# Mutating a minibinder against 5-hydroxyisourate hydrolase

The target, 5-hydroxyisourate hydrolase: MNTVSTHILDATSGAPATGVAVTLSADGTPLASGVTDADGRIGSFGDGPLEPGTYTLTFATGEYFDARGVESFYPEVVVTFRIPDGDRHFHVPLLLSPYAYSTYRGS

The starting minibinder, 83 residues: GELEIELKKFLFEDEGEPFYLPAMTFYEDGKLINSKHFYFFADSDYKEKIAKEKLEEIKKDFKKTKSESEAIKMFDEIKKLVQ

Computed backbone of the complex, before any changes:
């Protein structure tokens, strides 16, 4: 049973990025979606386990900044990652600025 | 227009692991026009010293810095020390 979570931090404000729509996809097909909560988190995507394979998270970051009246360079952020065979939780975080982003590997 | 540069340092924790997130924001006539950040885990005394001393030092140097490119250079030099 493989699961995926995310956590988005707004590096301009120093606070969680609340209300960011995020879609999990496989091979271009949407599987599940969520919206970050008050802590900037989506704890899991969908109801079931994820099979091994390549997945993509698409973060609607342009809409997030638009709603706040902040000009940003990237209309969205797309992160592709692999889930191996096994029974693990995969945390895919995003550090977000209007003109820059980064991710890191959570333990 | 008038350039203003802000440097902030955030300390976050993710799954029990603390990390620093230095962030720099550029404003021209009050409008945000650019931003940069990096991160590093607080896993050594050296990195803690960089976070607490060197980043504060470059805040003072920003008063002497009149250009975006010079500010980015100072910021990237700190990044190299911790990565």
């Amino acid at each position: 049973m493989n699961t995926v979570s995310t956590h988005i931090l707004d590096a301009t404000s120093g606070a969680p990025a609340t209300g960011v729509a995020v879609t999990l996809s496989a091979d271009g097909t949407p599987l599940a979606s969520g919206v970050t909560d008050a802590d900037g988190r989506i704890g899991s995507f969908g109801d079931g386990p994820l099979e091994p394979g390549t997945y993509t998270l698409t973060f609607a970051t342009g809409e997030y900044f638009d709603a706040r009246g902040v000009e940003s360079f990237y209309p969205e952020v797309v992160v592709t990652f692999r889930i191996p065979d096994g029974d693990r939780h995969f945390h895919v975080p995003l550090l977000l600025s209007p003109y820059a982003y980064s991710t890191y590997r959570g333990s | 227009g008038e350039l203003e540069i802000e440097l902030k340092k955030f300390l976050f924790e993710d799954e029990g692991e603390p990390f620093y997130l230095p962030a720099m924001t550029f404003y021209e006539d009050g409008k945000l026009i650019n931003s940069k950040h990096f991160y590093f885990f607080a896993d050594s005394d050296y990195k803690e010293k960089i976070a607490k001393e060197k980043l504060e030092e470059i805040k003072k140097d920003f008063k002497k810095t009149k250009s975006e490119s010079e500010a980015i250079k100072m910021f990237d030099e700190i990044k190299k020390l911790v990565q």

The binder laid three strands across a site built from target strands and loops. There the target offered nonpolar surface at Leu9, Ala11 and Leu95, hydroxyls at Ser97 and Ser102, and the rings of His91, Tyr99 and Tyr104. All structures and outcomes here were computed predictions, not assay results. Mutations always refer to the binder.

## F12D/L21K/F41V

Phe12 rested on target Leu9 and Gly14, Leu21 on target Ala11 and Leu95, and Phe41 on target Tyr104. Our calculations indicated that F12D/L21K/F41V strongly disfavored complex formation relative to the starting design. No reliable binding mode emerged, plausibly because charges had replaced side chains that covered nonpolar surface.

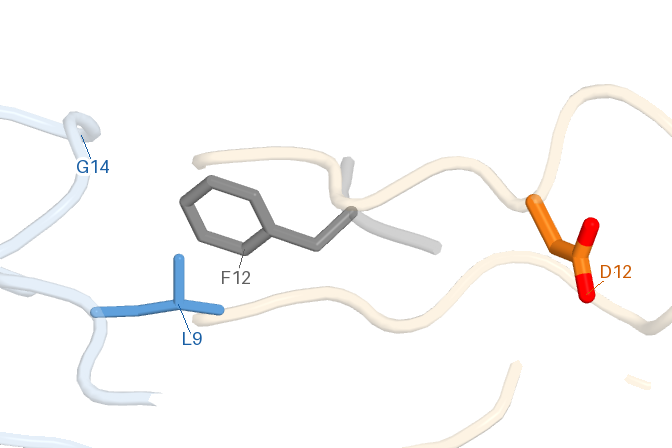
F12D overlaid on the earlier pose, with the old side chain gray, the new one orange, and target Leu9 and Gly14 blue. Each close-up shows one of several predicted models, with close polar atoms joined by dashes; a bond that most other predictions lack is treated as absent in the text.

## F12M/D14Y/E15Q

Along with Phe12, this variant changed Asp14, which hydrogen-bonded to target His91 and Tyr104, and Glu15, which leaned on the same histidine. Predicted binding worsened sharply, and the binder could not be placed with confidence. Losing the aspartate's hydrogen bonds may have contributed.

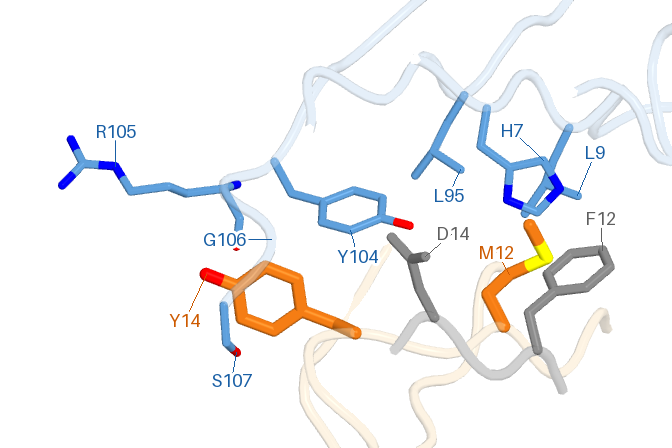
D14Y and F12M overlaid on the earlier pose, near target His7, Leu9, Leu95 and Tyr104.

## F19Y/I33V/H37Q

Phe19 lay against target Leu95 and Tyr104, and Ile33 grazed target Tyr99. His37 sat among target Ala11, Leu95, Leu96, Ala100 and Tyr101, hydrogen-bonding to Ser97 and Ser102. The variant was modelled as strongly affinity-reducing, with no dependable complex. Glutamine may have fitted the serines poorly, though the other mutations could also have been responsible.

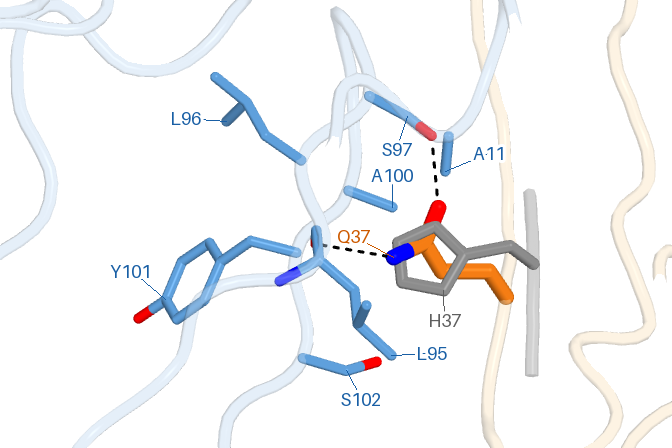
H37Q among target Ala11, Leu95, Ser97 and Ser102.

## D14F/I33V/N34F

Asp14 bonded to target His91 and Tyr104, whereas Ile33 and Asn34, on the third strand, only brushed target Tyr99. This variant was expected to bind far more weakly than the starting design, still the current lead. Its placement was uncertain, but phenylalanine could not have supplied the aspartate's hydrogen bonds.

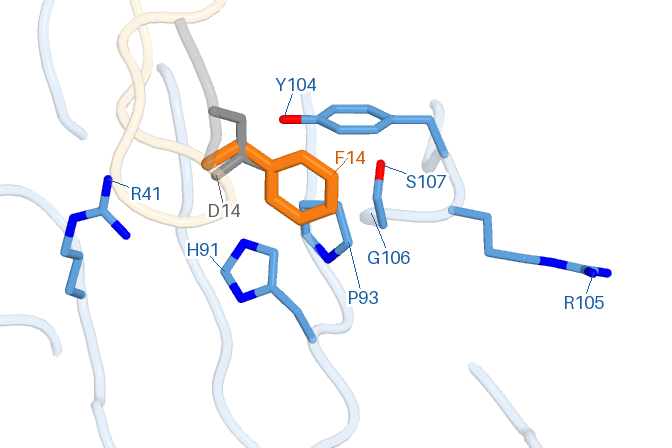
D14F overlaid on the earlier pose, near target Arg41, His91, Pro93 and Tyr104.

## T25D/L32I/H37N

Thr25 skimmed target Thr12, Leu32 contacted target Pro98 and Tyr99, and His37 bridged target Ser97 and Ser102. The calculations indicated that T25D/L32I/H37N favored complex formation, and it became the current lead.

Asn37 kept both serine bonds, Ile32 retained only Pro98, and Asp25 remained marginal. Elsewhere, binder Lys8 gained a hydrogen bond to the target's Thr12 backbone, and binder Ser35 settled against target Tyr99. A compact amide may have satisfied the serines while letting the sheet seat better, although no mutation was tested alone.

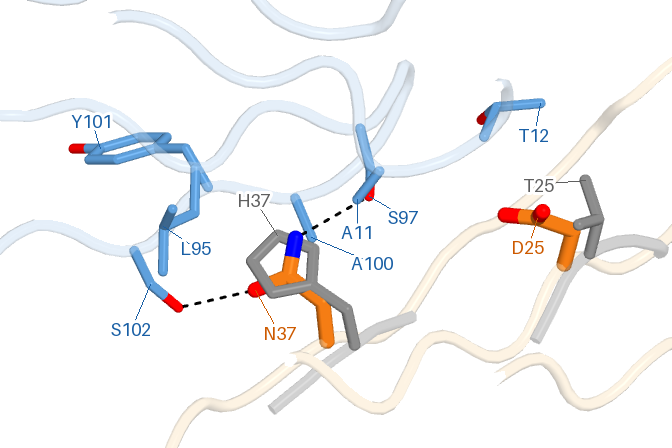
H37N and T25D with target Thr12, Leu95, Ser97 and Ser102.

## K9M/F12K/P22V

Lys9 and Pro22 had no persistent target contacts, while Phe12 covered target Leu9 and Gly14. With K9M/F12K/P22V, predicted binding improved, and all three mutations were carried forward.

Lys12 still lay on Leu9 and now hydrogen-bonded to the Gly14 backbone. Binder Leu21 gained target Leu9, while binder Phe10 and Phe19 lost target Ala11 and Leu95, respectively. Lysine offered both a nonpolar stem and a donor tip, a pairing that aspartate and methionine lacked. Valine might also have made a more regular second strand than proline, so the credit could not be assigned.

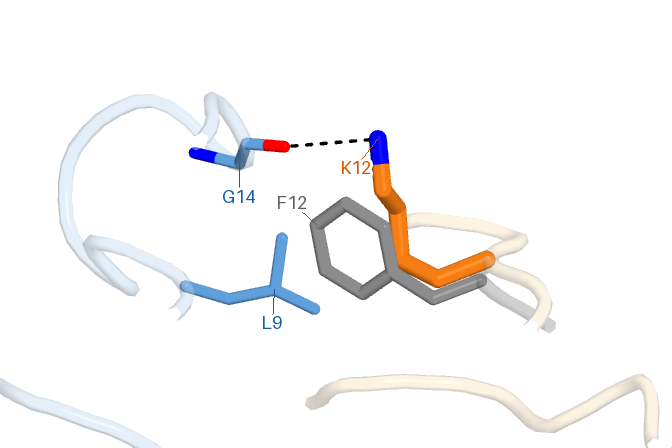
F12K beside target Leu9 and Gly14.

## F10N/A23V/S35M

Phe10 covered target Ser13 and Gly14, Ala23 met target Ala11, and Ser35 lay against target Tyr99, bonding to its backbone. The variant was computed to reduce affinity greatly and gave no trustworthy arrangement. Loss of the aromatic ring, loss of the hydroxyl and crowding at Ala11 were all plausible causes.

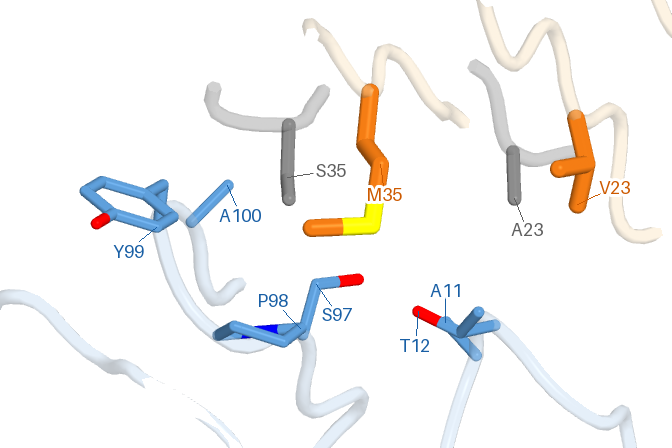
S35M and A23V near target Ala11, Thr12, Pro98 and Tyr99.

## E13D/L21S/S35A

Glu13 scarcely reached target His7 and Arg41, but Leu21 spanned target Leu9, Ala11 and Leu95, and Ser35 held the target's Tyr99 backbone. Much weaker binding than the current lead's was predicted, without a well-defined complex. Serine was probably too small and polar to cover the leucine's patch, and alanine lacked the hydroxyl for the backbone bond.

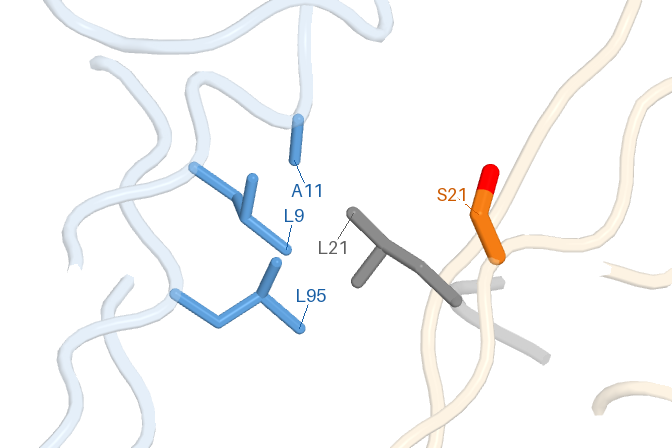
L21S facing target Leu9, Ala11 and Leu95.

## K8E/E15H/A23M

Lys8 bonded to the target's Thr12 backbone, Glu15 touched target His91 from a loop, and Ala23 faced target Ala11. In our calculations, K8E/E15H/A23M heavily disfavored association, leaving the binder's position unresolved. Glutamate could not donate the lysine's hydrogen bond, and methionine may have been too large for position 23.

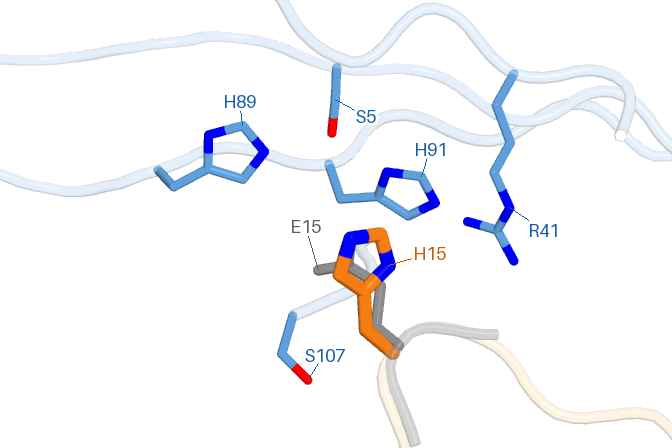
E15H near target Arg41, His89 and His91.

## F38R

Phe38, on the third strand, made only glancing contact with target Ser102. With arginine there, predicted binding held, and the current lead was retained. Arg38 found no lasting partner, although binder Phe19 regained target Leu95. Position 38 apparently contributed little to the interface.

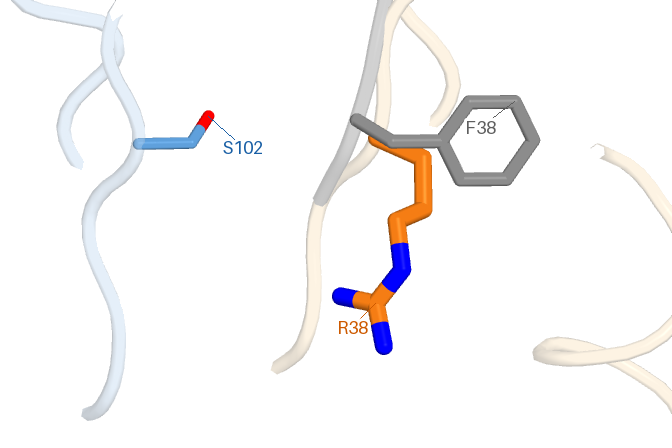
F38R beside target Ser102.

## D14T/A23Y/F38E

By now Asp14 nestled against target His7, His91 and Tyr104, hydrogen-bonded to the latter two, and formed a salt bridge with target Arg41. Ala23 still met target Ala11, and Phe38 was peripheral. The variant was a severely affinity-reducing change in the model, with no credible docking. Threonine removed the charge facing Arg41, and tyrosine probably overfilled the space at Ala11.

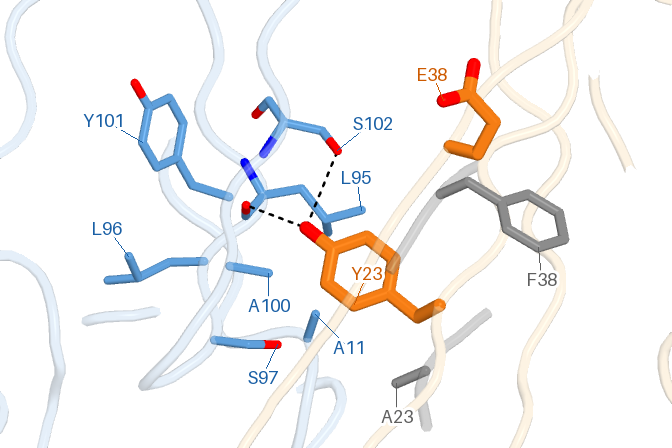
A23Y and F38E with target Ala11, Leu95, Ser97 and Ser102.

## D14L/E15Q/F19I

Asp14 held its polar network, Glu15 touched target His91, and Phe19 contacted target Leu9 and Tyr104. The variant was expected to bind more weakly than the current lead.

Leu14 rested on target Pro93 and Tyr104 without the salt bridge or hydrogen bonds. Gln15 touched target His91 and Gly106, while Ile19 made no sustained contact. The new packing presumably could not repay the loss of the polar network and the aromatic ring.

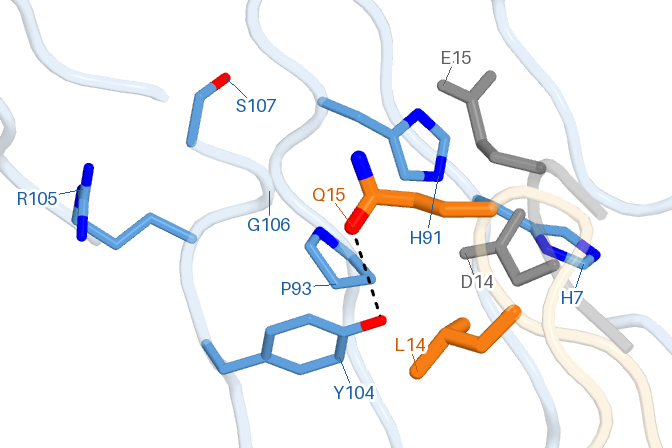
D14L and E15Q near target His91, Pro93, Tyr104 and Gly106.

## Y39M

Tyr39, on the third strand, lay against target Leu95 and Tyr104. Our calculations indicated that Y39M favored complex formation, and it was carried into the current lead.

Met39 kept the same partners, and binder Asp14 stopped packing against Tyr104 while keeping its hydrogen bond. The gain belonged to this mutation alone, but the contacts did not explain it. A flexible nonpolar chain may simply have fitted better than a rigid ring.

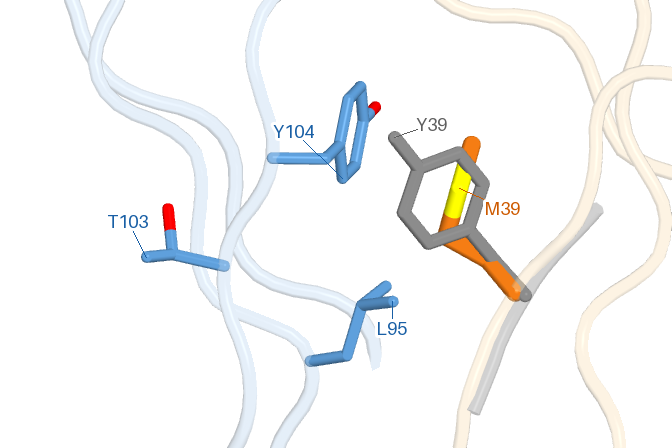
Y39M beside target Leu95, Thr103 and Tyr104.

## I32Y

Ile32 touched Pro98 in a target loop. On mutation to tyrosine, computed binding was essentially unchanged, so isoleucine stayed. Tyr32 reached target Thr12, Val70, Pro98 and Tyr99 and made a backbone hydrogen bond with Tyr99, while binder Lys8 added packing against Thr12. These extra contacts may have been too exposed to add much.

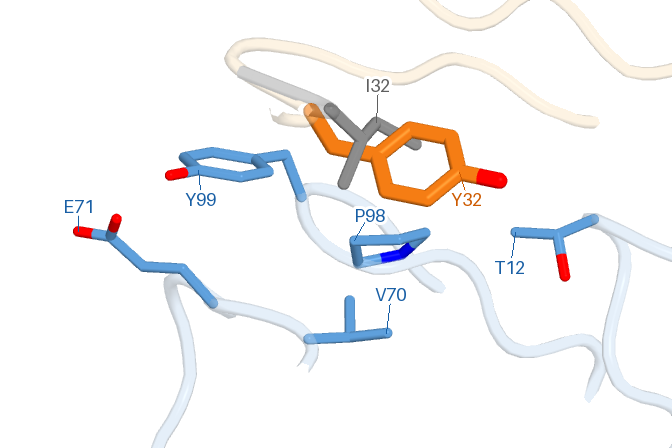
I32Y among target Thr12, Val70, Pro98 and Tyr99.

## E15N/N34M/M39W

Glu15 leaned on target His91, Asn34 brushed target Tyr99, and Met39 contacted target Leu95 and Tyr104. The variant was predicted to reduce affinity and was set aside.

Asn15 only grazed target Arg41 and His91, and Met34 stayed marginal. Trp39 kept both partners and added a hydrogen bond to the target's Thr103 backbone. A bulky ring may have fitted less well, consistent with Y39M, but the loosened loop contact could also have mattered.

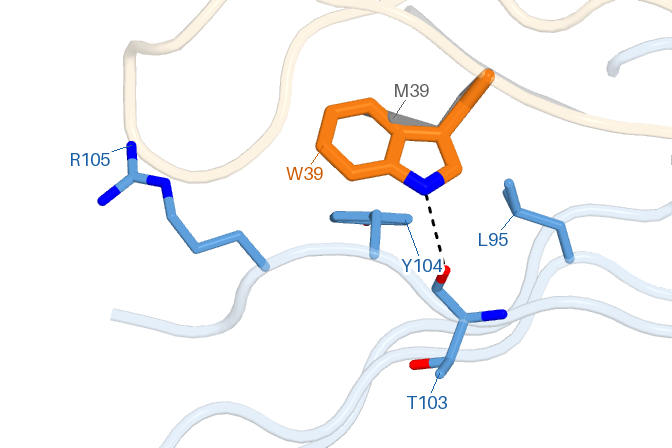
M39W near target Leu95, Thr103, Tyr104 and Arg105.

## I32V

This mutation shortened Ile32, which rested on target Pro98, by one carbon. Binding was expected to be on par with the current lead, which was kept. Val32 touched target Pro98 and Tyr99, while target Thr12 gained packing from binder Phe10 and a hydrogen bond from binder Asp25. Position 32 seemed tolerant of size, and additional contacts again brought no clear benefit.

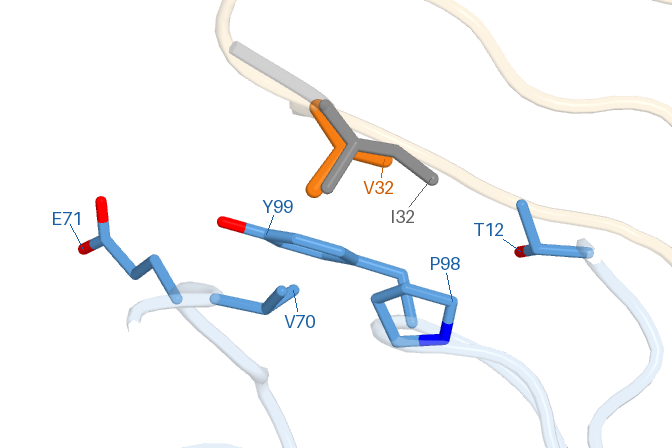
I32V near target Thr12, Val70, Pro98 and Tyr99.

## The final design and the target's preferences

The best design carried K9M/F12K/P22V/T25D/L32I/H37N/Y39M. It was predicted to bind far better than the starting design, with a confidently modelled interface.

Its sequence: GELEIELKMFLKEDEGEPFYLVAMDFYEDGKIINSKNFMFFADSDYKEKIAKEKLEEIKKDFKKTKSESEAIKMFDEIKKLVQ

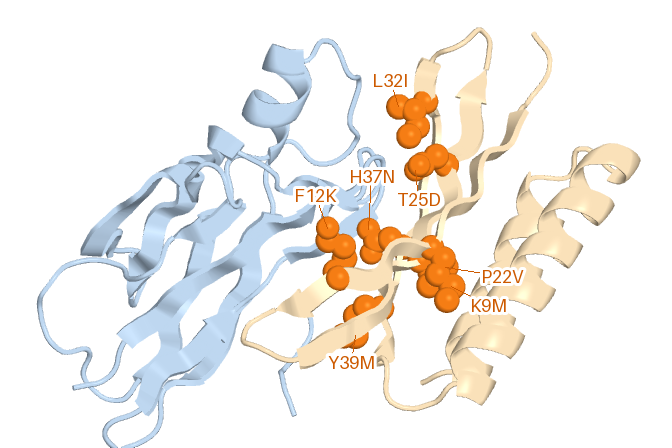
The final complex, with the target pale blue, the binder pale orange and the mutated side chains as orange spheres.

The predictions favored nonpolar cover for target Leu9, Ala11, Leu95 and Tyr104, supplied by the binder's aromatic Phe19, aliphatic Leu21, small Ala23 and flexible Met39. Binder Phe10 extended that cover to target Ser13 and Gly14.

Around this core, they favored well-placed polar groups. Binder Asp14 offered a carboxylate to target Arg41, His91 and Tyr104, and binder Asn37 a short amide to target Ser97, Ser102 and the Leu95 backbone. Binder Lys8, Lys12 and Ser35 bonded to the target backbone at Thr12, Gly14 and Tyr99, respectively, while binder Glu15 and Glu17 engaged target His91 and Ser107. Binder positions 32 and 38 tolerated the single mutations tried.

The predictions argued against replacing binder Asp14, making position 21 polar, enlarging Ala23 or removing the Ser35 hydroxyl, although those warnings all came from combined mutations. The cleanest preference was at binder position 39, where methionine gave better predicted binding than tyrosine against the same target residues.